A phenylalanine on one helix of a DUF433 domain-containing protein from the Microgenomates group lies amid the surface covered by a 64-residue minibinder. All the structures and outcomes here come from a computer model, and none has been tested experimentally.

Target: MHTYQIFSVEGNEIPFIPKKLFSEYPDIVSDLNIHSGWPCIKNTRIKATDIFMAQVLKGYGIEKMVLDFKSMSIKVTKKELEEACRFTIEWLHALNEKKTTKTSK

Starting binder: MMTAEEYVEKAKKSKKGRKALEKLEKFLDEQIKSGLLSEDIKNSKAYIFFLAMMVYQYLNYDNF

Predicted structure:
């Protein structure tokens, strides 16, 4: 059953995320008590998609984000921010690959 | 219940939504040109769902 066929604004359902993706990005976690399980940088309430949107939509550089979070006393590293962006891109890959039905694992 | 297609069309009615969609589509086009995404992704439900998901959060939540 695929989670990305219907988007419900009222429901805020999270699209399918393969467990392999979390294994590749151990600093990105899903906790049902934090943003309903949306992927976040561990030990924070920062969604991986927030970092992606800041970079892609607002043009914020990773170095600027590091400085801004430090000024807010939020402990995140450049590595974690870069992983959040890559996680989000690979999430789209995973959603698309599920359509092709081929799983080598 | 609003579909991803319906939400993308709704988002295009505002200047902020149109600009966000343009930036997302341009970014994704670059990924396709570089070979990081397959060319047929633009016809997939994953593509339109991803656009709707990102734009919805951008327009309706307090981001950086």
């Amino acid at each position: 059953m695929h989670t990305y066929q219907i988007f419900s604004v009222e429901g805020n359902e999270i699209p399918f995320i393969p467990k392999k993706l979390f294994s590749e990005y151990p600093d990105i976690v899903s906790d049902l008590n934090i943003h309903s399980g949306w992927p976040c940088i561990k030990n924070t309430r920062i969604k991986a998609t927030d970092i992606f949107m800041a970079q892609v939509l607002k043009g914020y550089g990773i170095e600027k984000m590091v400085l801004d979070f430090k000024s807010m006393s939020i402990k995140v590293t450049k590595k974690e921010l870069e992983e959040a962006c890559r996680f989000t891109i690979e999430w789209l890959h995973a959603l698309n690959e599920k359509k092709t039905t081929k799983t080598s694992k | 219940m609003m579909t991803a297609e319906e939400y993308v069309e709704k988002a295009k009615k505002s200047k902020k939504g149109r600009k966000a969609l343009e930036k997302l589509e341009k970014f994704l086009d670059e990924q396709i040109k570089s070979g990081l995404l397959s060319e047929d992704i633009k016809n997939s439900k994953a593509y339109i769902f991803f656009l709707a998901m990102m734009v919805y959060q951008y327009l309706n939540y307090d981001n950086f």

That phenylalanine is the target's F52. Mutations are always in the binder, and each design is compared with the working design, the best so far, which at first is the starting binder.

Problem. Binder L37, in a loop, rests against target L92 and H93. What does L37→Y do?

Solution. The design scores far below the starting binder, and the model cannot place it with confidence. A larger, rigid aromatic ring may not fit where leucine does.

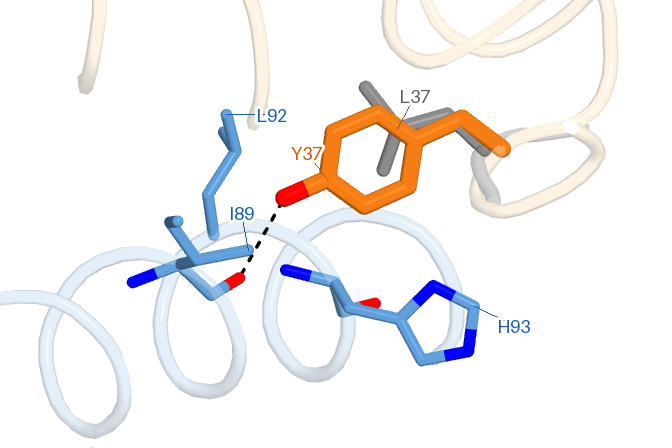
L37→Y near target I89, L92 and H93, with the old side chain gray, the new one orange and target residues blue. Only one of the repeated predictions is pictured each time, with dashes for its possible hydrogen bonds; the description keeps to bonds found in a majority of the models.

Problem. Binder L24, in helix 2, touches target F52 and L57. How does L24→I fare?

Solution. It comes out far behind in the prediction, with no reliable binding arrangement. Isoleucine is as large as leucine but branches nearer the backbone, so shape probably matters here.

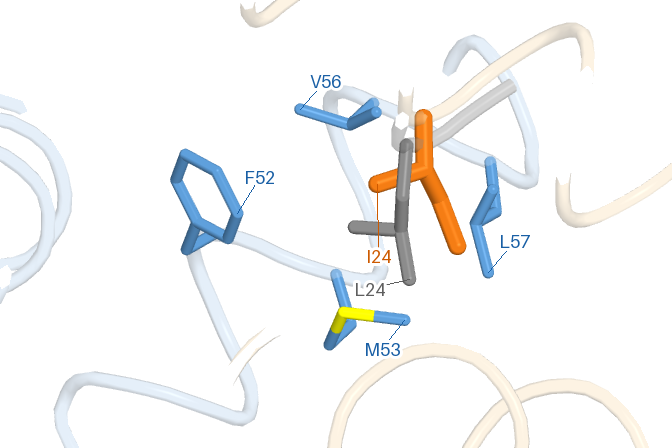
L24→I with target F52, M53, V56 and L57.

Problem. Binder M54, in helix 3, lies against target T49 and F52. What follows from M54→I?

Solution. The mutation is expected to enhance affinity, and this becomes the working design. I54 keeps those partners and adds target M53, although binder L24 loses target L57. The stiffer, branched side chain may fill this hydrophobic spot more snugly.

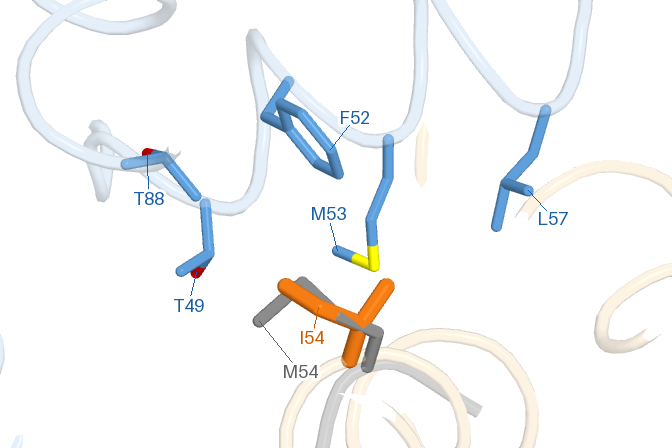
M54→I with target T49, F52, M53, L57 and T88.

Problem. Binder E25, in helix 2, has no lasting contact with the target. What is the effect of E25→I?

Solution. The design scores about level, and E25 stays. Isoleucine finds no partner either, which likely explains the indifference. Elsewhere, binder N63 loses a backbone hydrogen bond to target K58, and binder F64 leaves target I51.

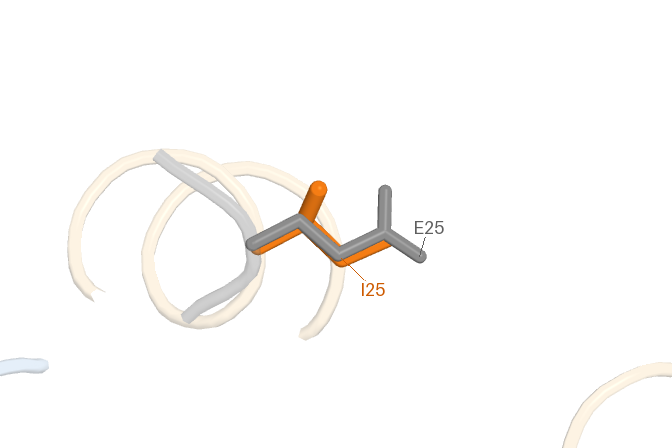
E25→I, with no target residue near enough to draw.

Problem. Binder F27, in helix 2, meets target F52, V56 and I89, while binder A46, in helix 3, meets target L95 and N96. How do F27→V and A46→V fare together?

Solution. The pair scores far below the working design and yields no trustworthy complex. Valine could leave a cavity at 27 or crowd position 46, but this design cannot separate the two.

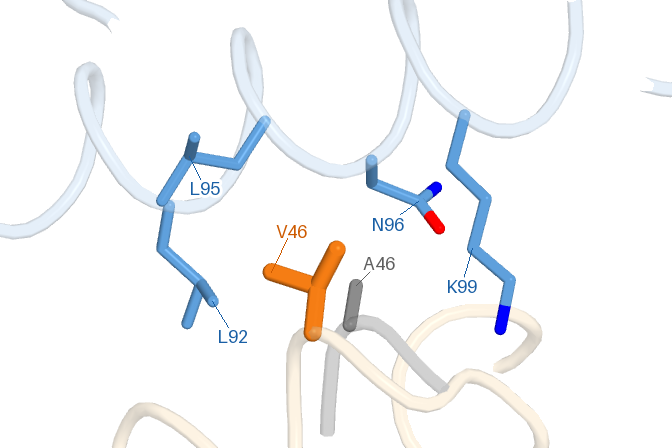
A46→V with target L92, L95, N96 and K99.

Problem. Binder I54 contacts target T49, F52 and M53. What happens with I54→V?

Solution. Predicted binding is much weaker, and the binder's placement becomes uncertain. Valine keeps the branch but is a carbon shorter, suggesting that branching helps only with enough reach.

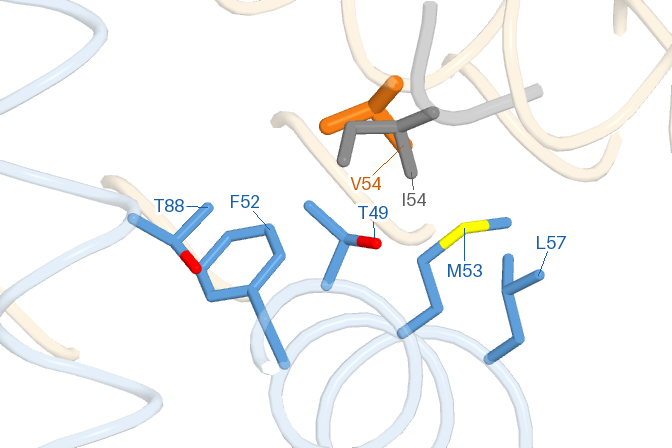
I54→V with target T49, F52, M53, L57 and T88.

Problem. Binder L24 now leans on target F52. What does L24→N do?

Solution. This design falls far behind in the prediction, without a dependable docked structure. A polar amide is probably a poor neighbor for the aromatic ring. Together with the isoleucine result, this suggests a need for both leucine's shape and its hydrophobicity.

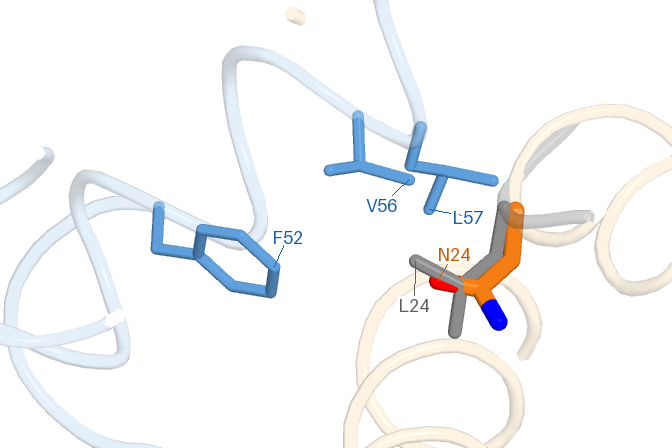
L24→N with target F52, V56 and L57.

Problem. Binder I54 touches target T49, F52 and M53. The binder's last residue, F64, sits among target I51, A54, Y60, M65 and F69, and its backbone hydrogen-bonds to target K58. What comes of I54→A with F64→E?

Solution. The combination is expected to reduce affinity greatly, and the model settles on no convincing arrangement. Alanine removes bulk, and glutamate brings charge to a largely nonpolar pocket. Since shortening position 54 is already costly, the share due to F64→E is unknown.

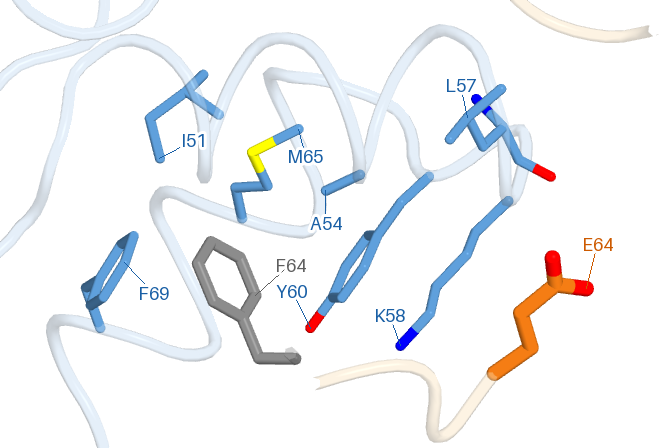
F64→E, overlaid on the earlier design's pose, with target I51, A54, L57, K58, Y60, M65 and F69.

Problem. Binder F27 spans target F52, V56 and I89. How does F27→L fare alone?

Solution. It scores far below the working design, leaving the binding geometry unresolved. Leucine is hydrophobic too, but probably lacks the broad ring needed to cover this patch.

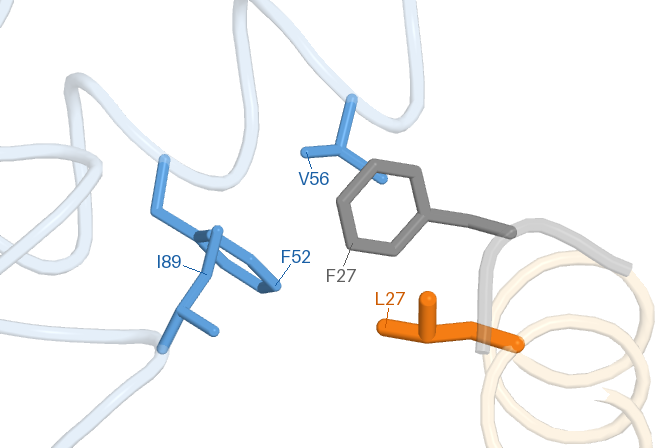
F27→L with target F52, V56 and I89.

Problem. Binder S44, in the loop before helix 3, hydrogen-bonds to target N96. What follows from S44→H?

Solution. The design is predicted to bind far more weakly. Histidine still touches target N96 but without the hydrogen bond, and binder F64 loses target I51. Serine's small hydroxyl likely offers a geometry that the bulkier ring cannot match.

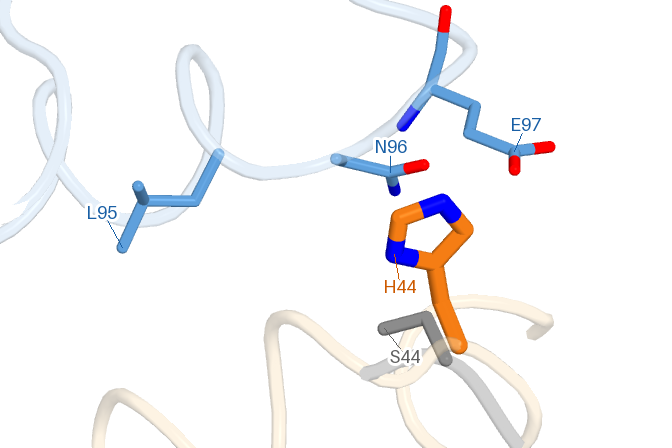
S44→H with target L95, N96 and E97.

Problem. Binder F50, in helix 3, nestles against target F52, T88 and L92. What is the effect of F50→L?

Solution. The prediction puts it far behind and gives no credible placement. The smaller side chain may be unable to bridge target F52 and the helix bearing T88 and L92.

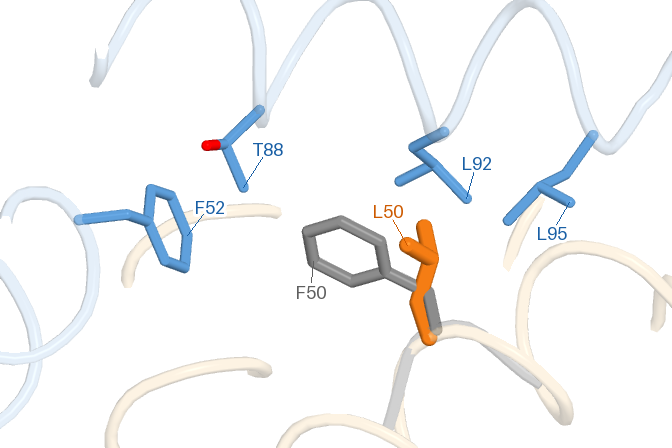
F50→L, overlaid on the earlier design's pose, with target F52, T88, L92 and L95.

Problem. Binder L28, in helix 2, presses on target L92. What does L28→I do?

Solution. It scores below the working design. I28 only grazes target L92, perhaps because its bulk sits closer to the backbone. Binder L24 regains target L57, but binder F64 leaves target Y60, and the backbone hydrogen bonds from binder L36 and N63 to target H93 and K58 disappear.

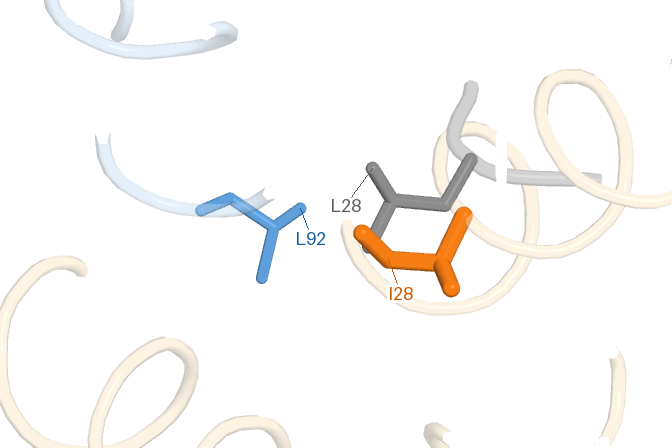
L28→I with target L92.

Problem. Binder S38, in the loop after helix 2, makes no consistent target contact. How does S38→P fare?

Solution. It comes out ahead in the prediction and becomes the working design. Proline now rests on target H93. Its ring adds contact surface and may also stiffen the loop in a useful shape.

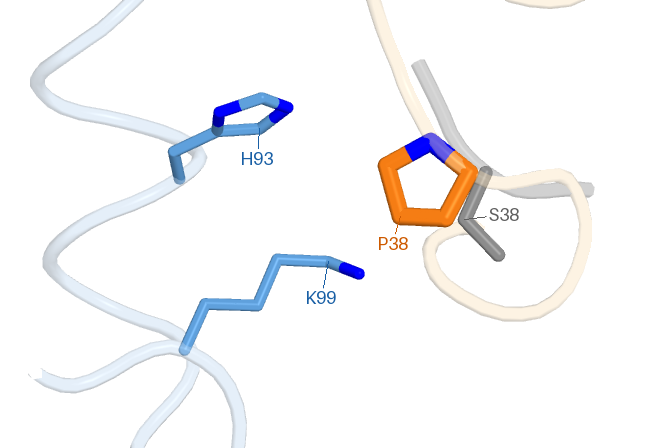
S38→P with target H93 and K99.

Problem. Binder L36, in the same loop, just brushes target I89, E90 and H93. What happens with L36→Q?

Solution. Predicted affinity is essentially unchanged, and L36 stays. Glutamine has no regular target partner, and binder A4 loses target F7. Leucine's glancing contacts apparently contribute little.

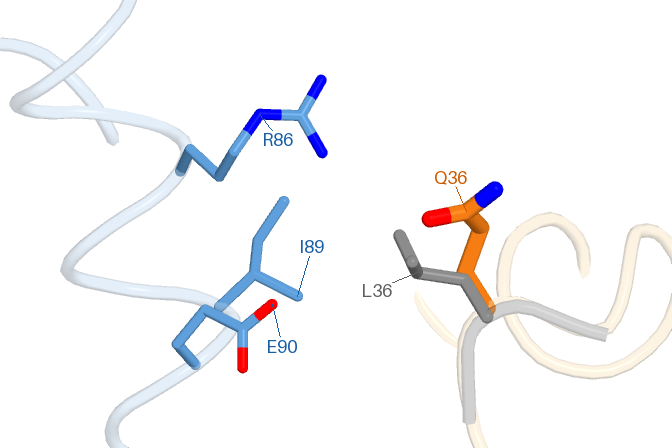
L36→Q with target R86, I89 and E90.

Problem. Binder I54 still touches target T49, F52 and M53. With P38 in place, what does the reversal I54→M do?

Solution. The reversal is expected to reduce affinity. Methionine loses target M53, binder Q57 loses its hydrogen bond to target T49, and binder A4 leaves target F7. Binder A20 and L24 regain target L57, apparently without making up the difference. Isoleucine again seems the closer fit.

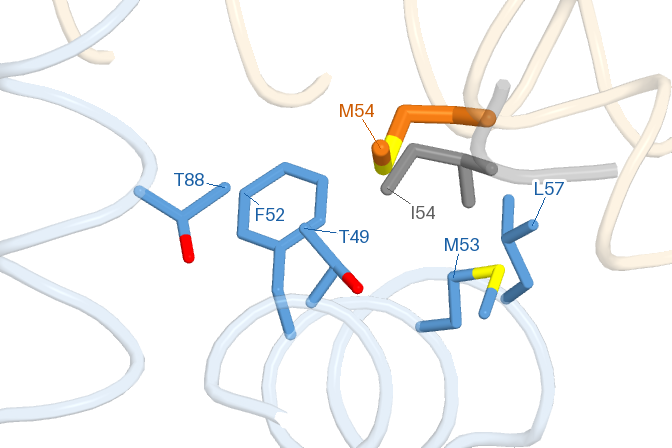
I54→M with target T49, F52, M53, L57 and T88.

Problem. Binder M1 now has no stable target contact, and binder L36 skims target I89, E90 and H93. What comes of M1→S with L36→V?

Solution. The design scores above the working design and replaces it. S1 has no lasting partner, V36 only grazes target I89, and binder A4 loses target F7. The contacts do not explain the gain, and neither mutation can be credited alone.

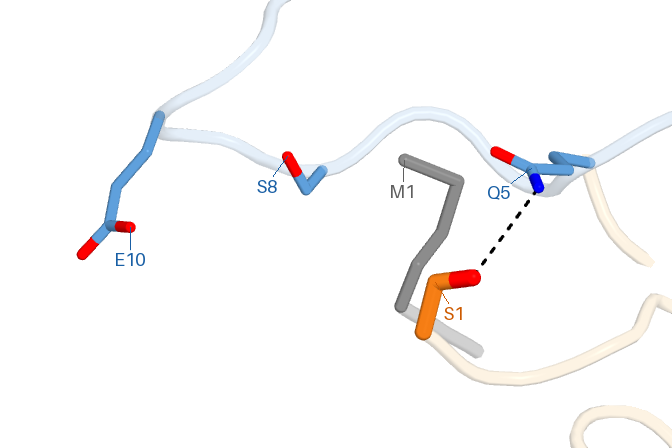
M1→S with target Q5, S8 and E10.

Problem. Binder K45, in helix 3, lightly touches target H2 and Y4. What is the effect of K45→D?

Solution. The prediction is about even, so K45 stays. Aspartate contacts target M1, T3 and Y4 and hydrogen-bonds to the backbone of target H2. These residues form the target's N-terminal tail, whose likely mobility may make such contacts worth little.

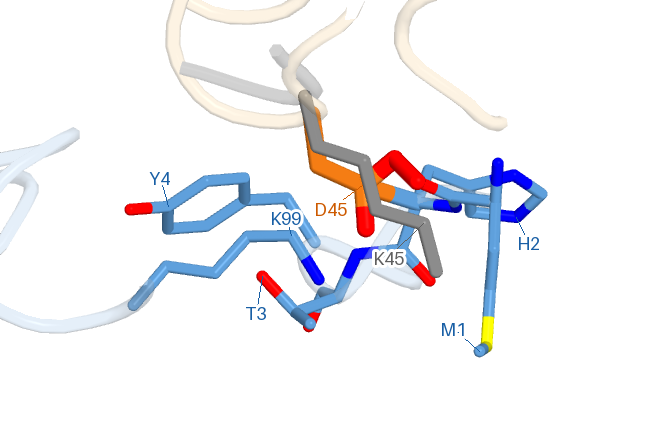
K45→D with target M1, H2, T3, Y4 and K99.

Problem. Binder F50 bridges target F52, T88 and L92. How does F50→I fare?

Solution. It is predicted to bind much more weakly. Of those partners, I50 keeps only L92. Binder A20 gains target L57, but binder L28 leaves target L92, and binder Q57 loses target W38 and its hydrogen bond to target K47. As with leucine, an aliphatic side chain seems unable to replace the ring.

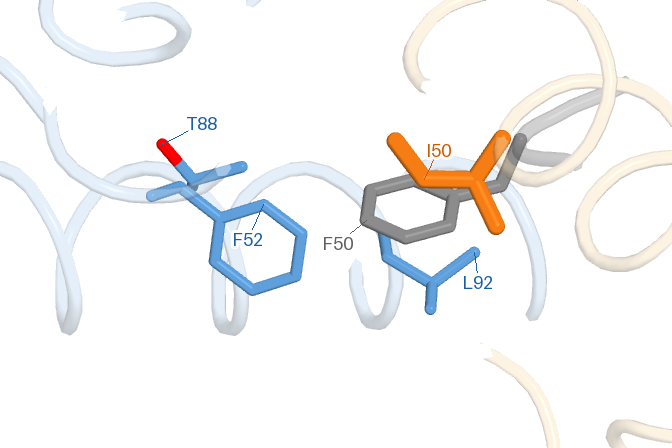
F50→I with target F52, T88 and L92.

The best design overall carries M1→S, L36→V, S38→P and M54→I. It scores far above the starting binder, and its interface is modelled with confidence.

Final binder: SMTAEEYVEKAKKSKKGRKALEKLEKFLDEQIKSGVLPEDIKNSKAYIFFLAMIVYQYLNYDNF

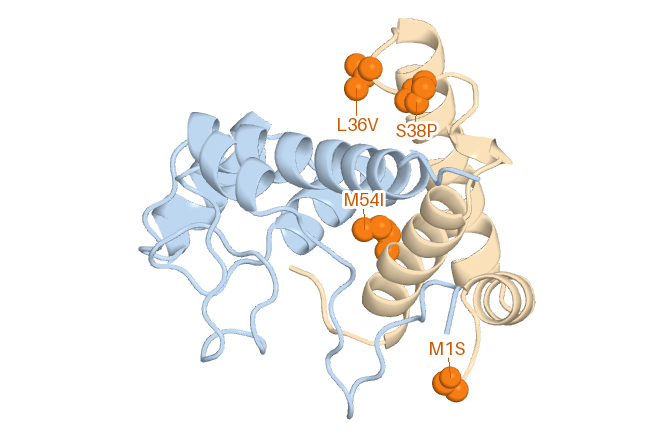
The final complex, with the target pale blue, the binder pale orange and side chains that differ from the start as orange spheres.

The predictions favor a closely fitted hydrophobic core around target F52 and L92. On the binder, that means phenylalanines at 27 and 50, leucines at 24, 28 and 37, and isoleucine at 54. At the rim, they favor proline at 38 against target H93 and serine at 44 hydrogen-bonding to target N96.

Binder Q57 hydrogen-bonds to target K47 and T49, binder M53 lies against target W38 and W91, and binder F64 fills the pocket by target Y60 and F69. These look worth keeping, though none is mutated on its own. Binder positions 25, 36 and 45 appear more tolerant.

The predictions argue against shrinking the core side chains, making position 24 polar, or enlarging positions 37 and 44. Even swapping leucine for isoleucine at 24 or 28 is unfavorable, and extra contacts with the target's tail bring no expected gain.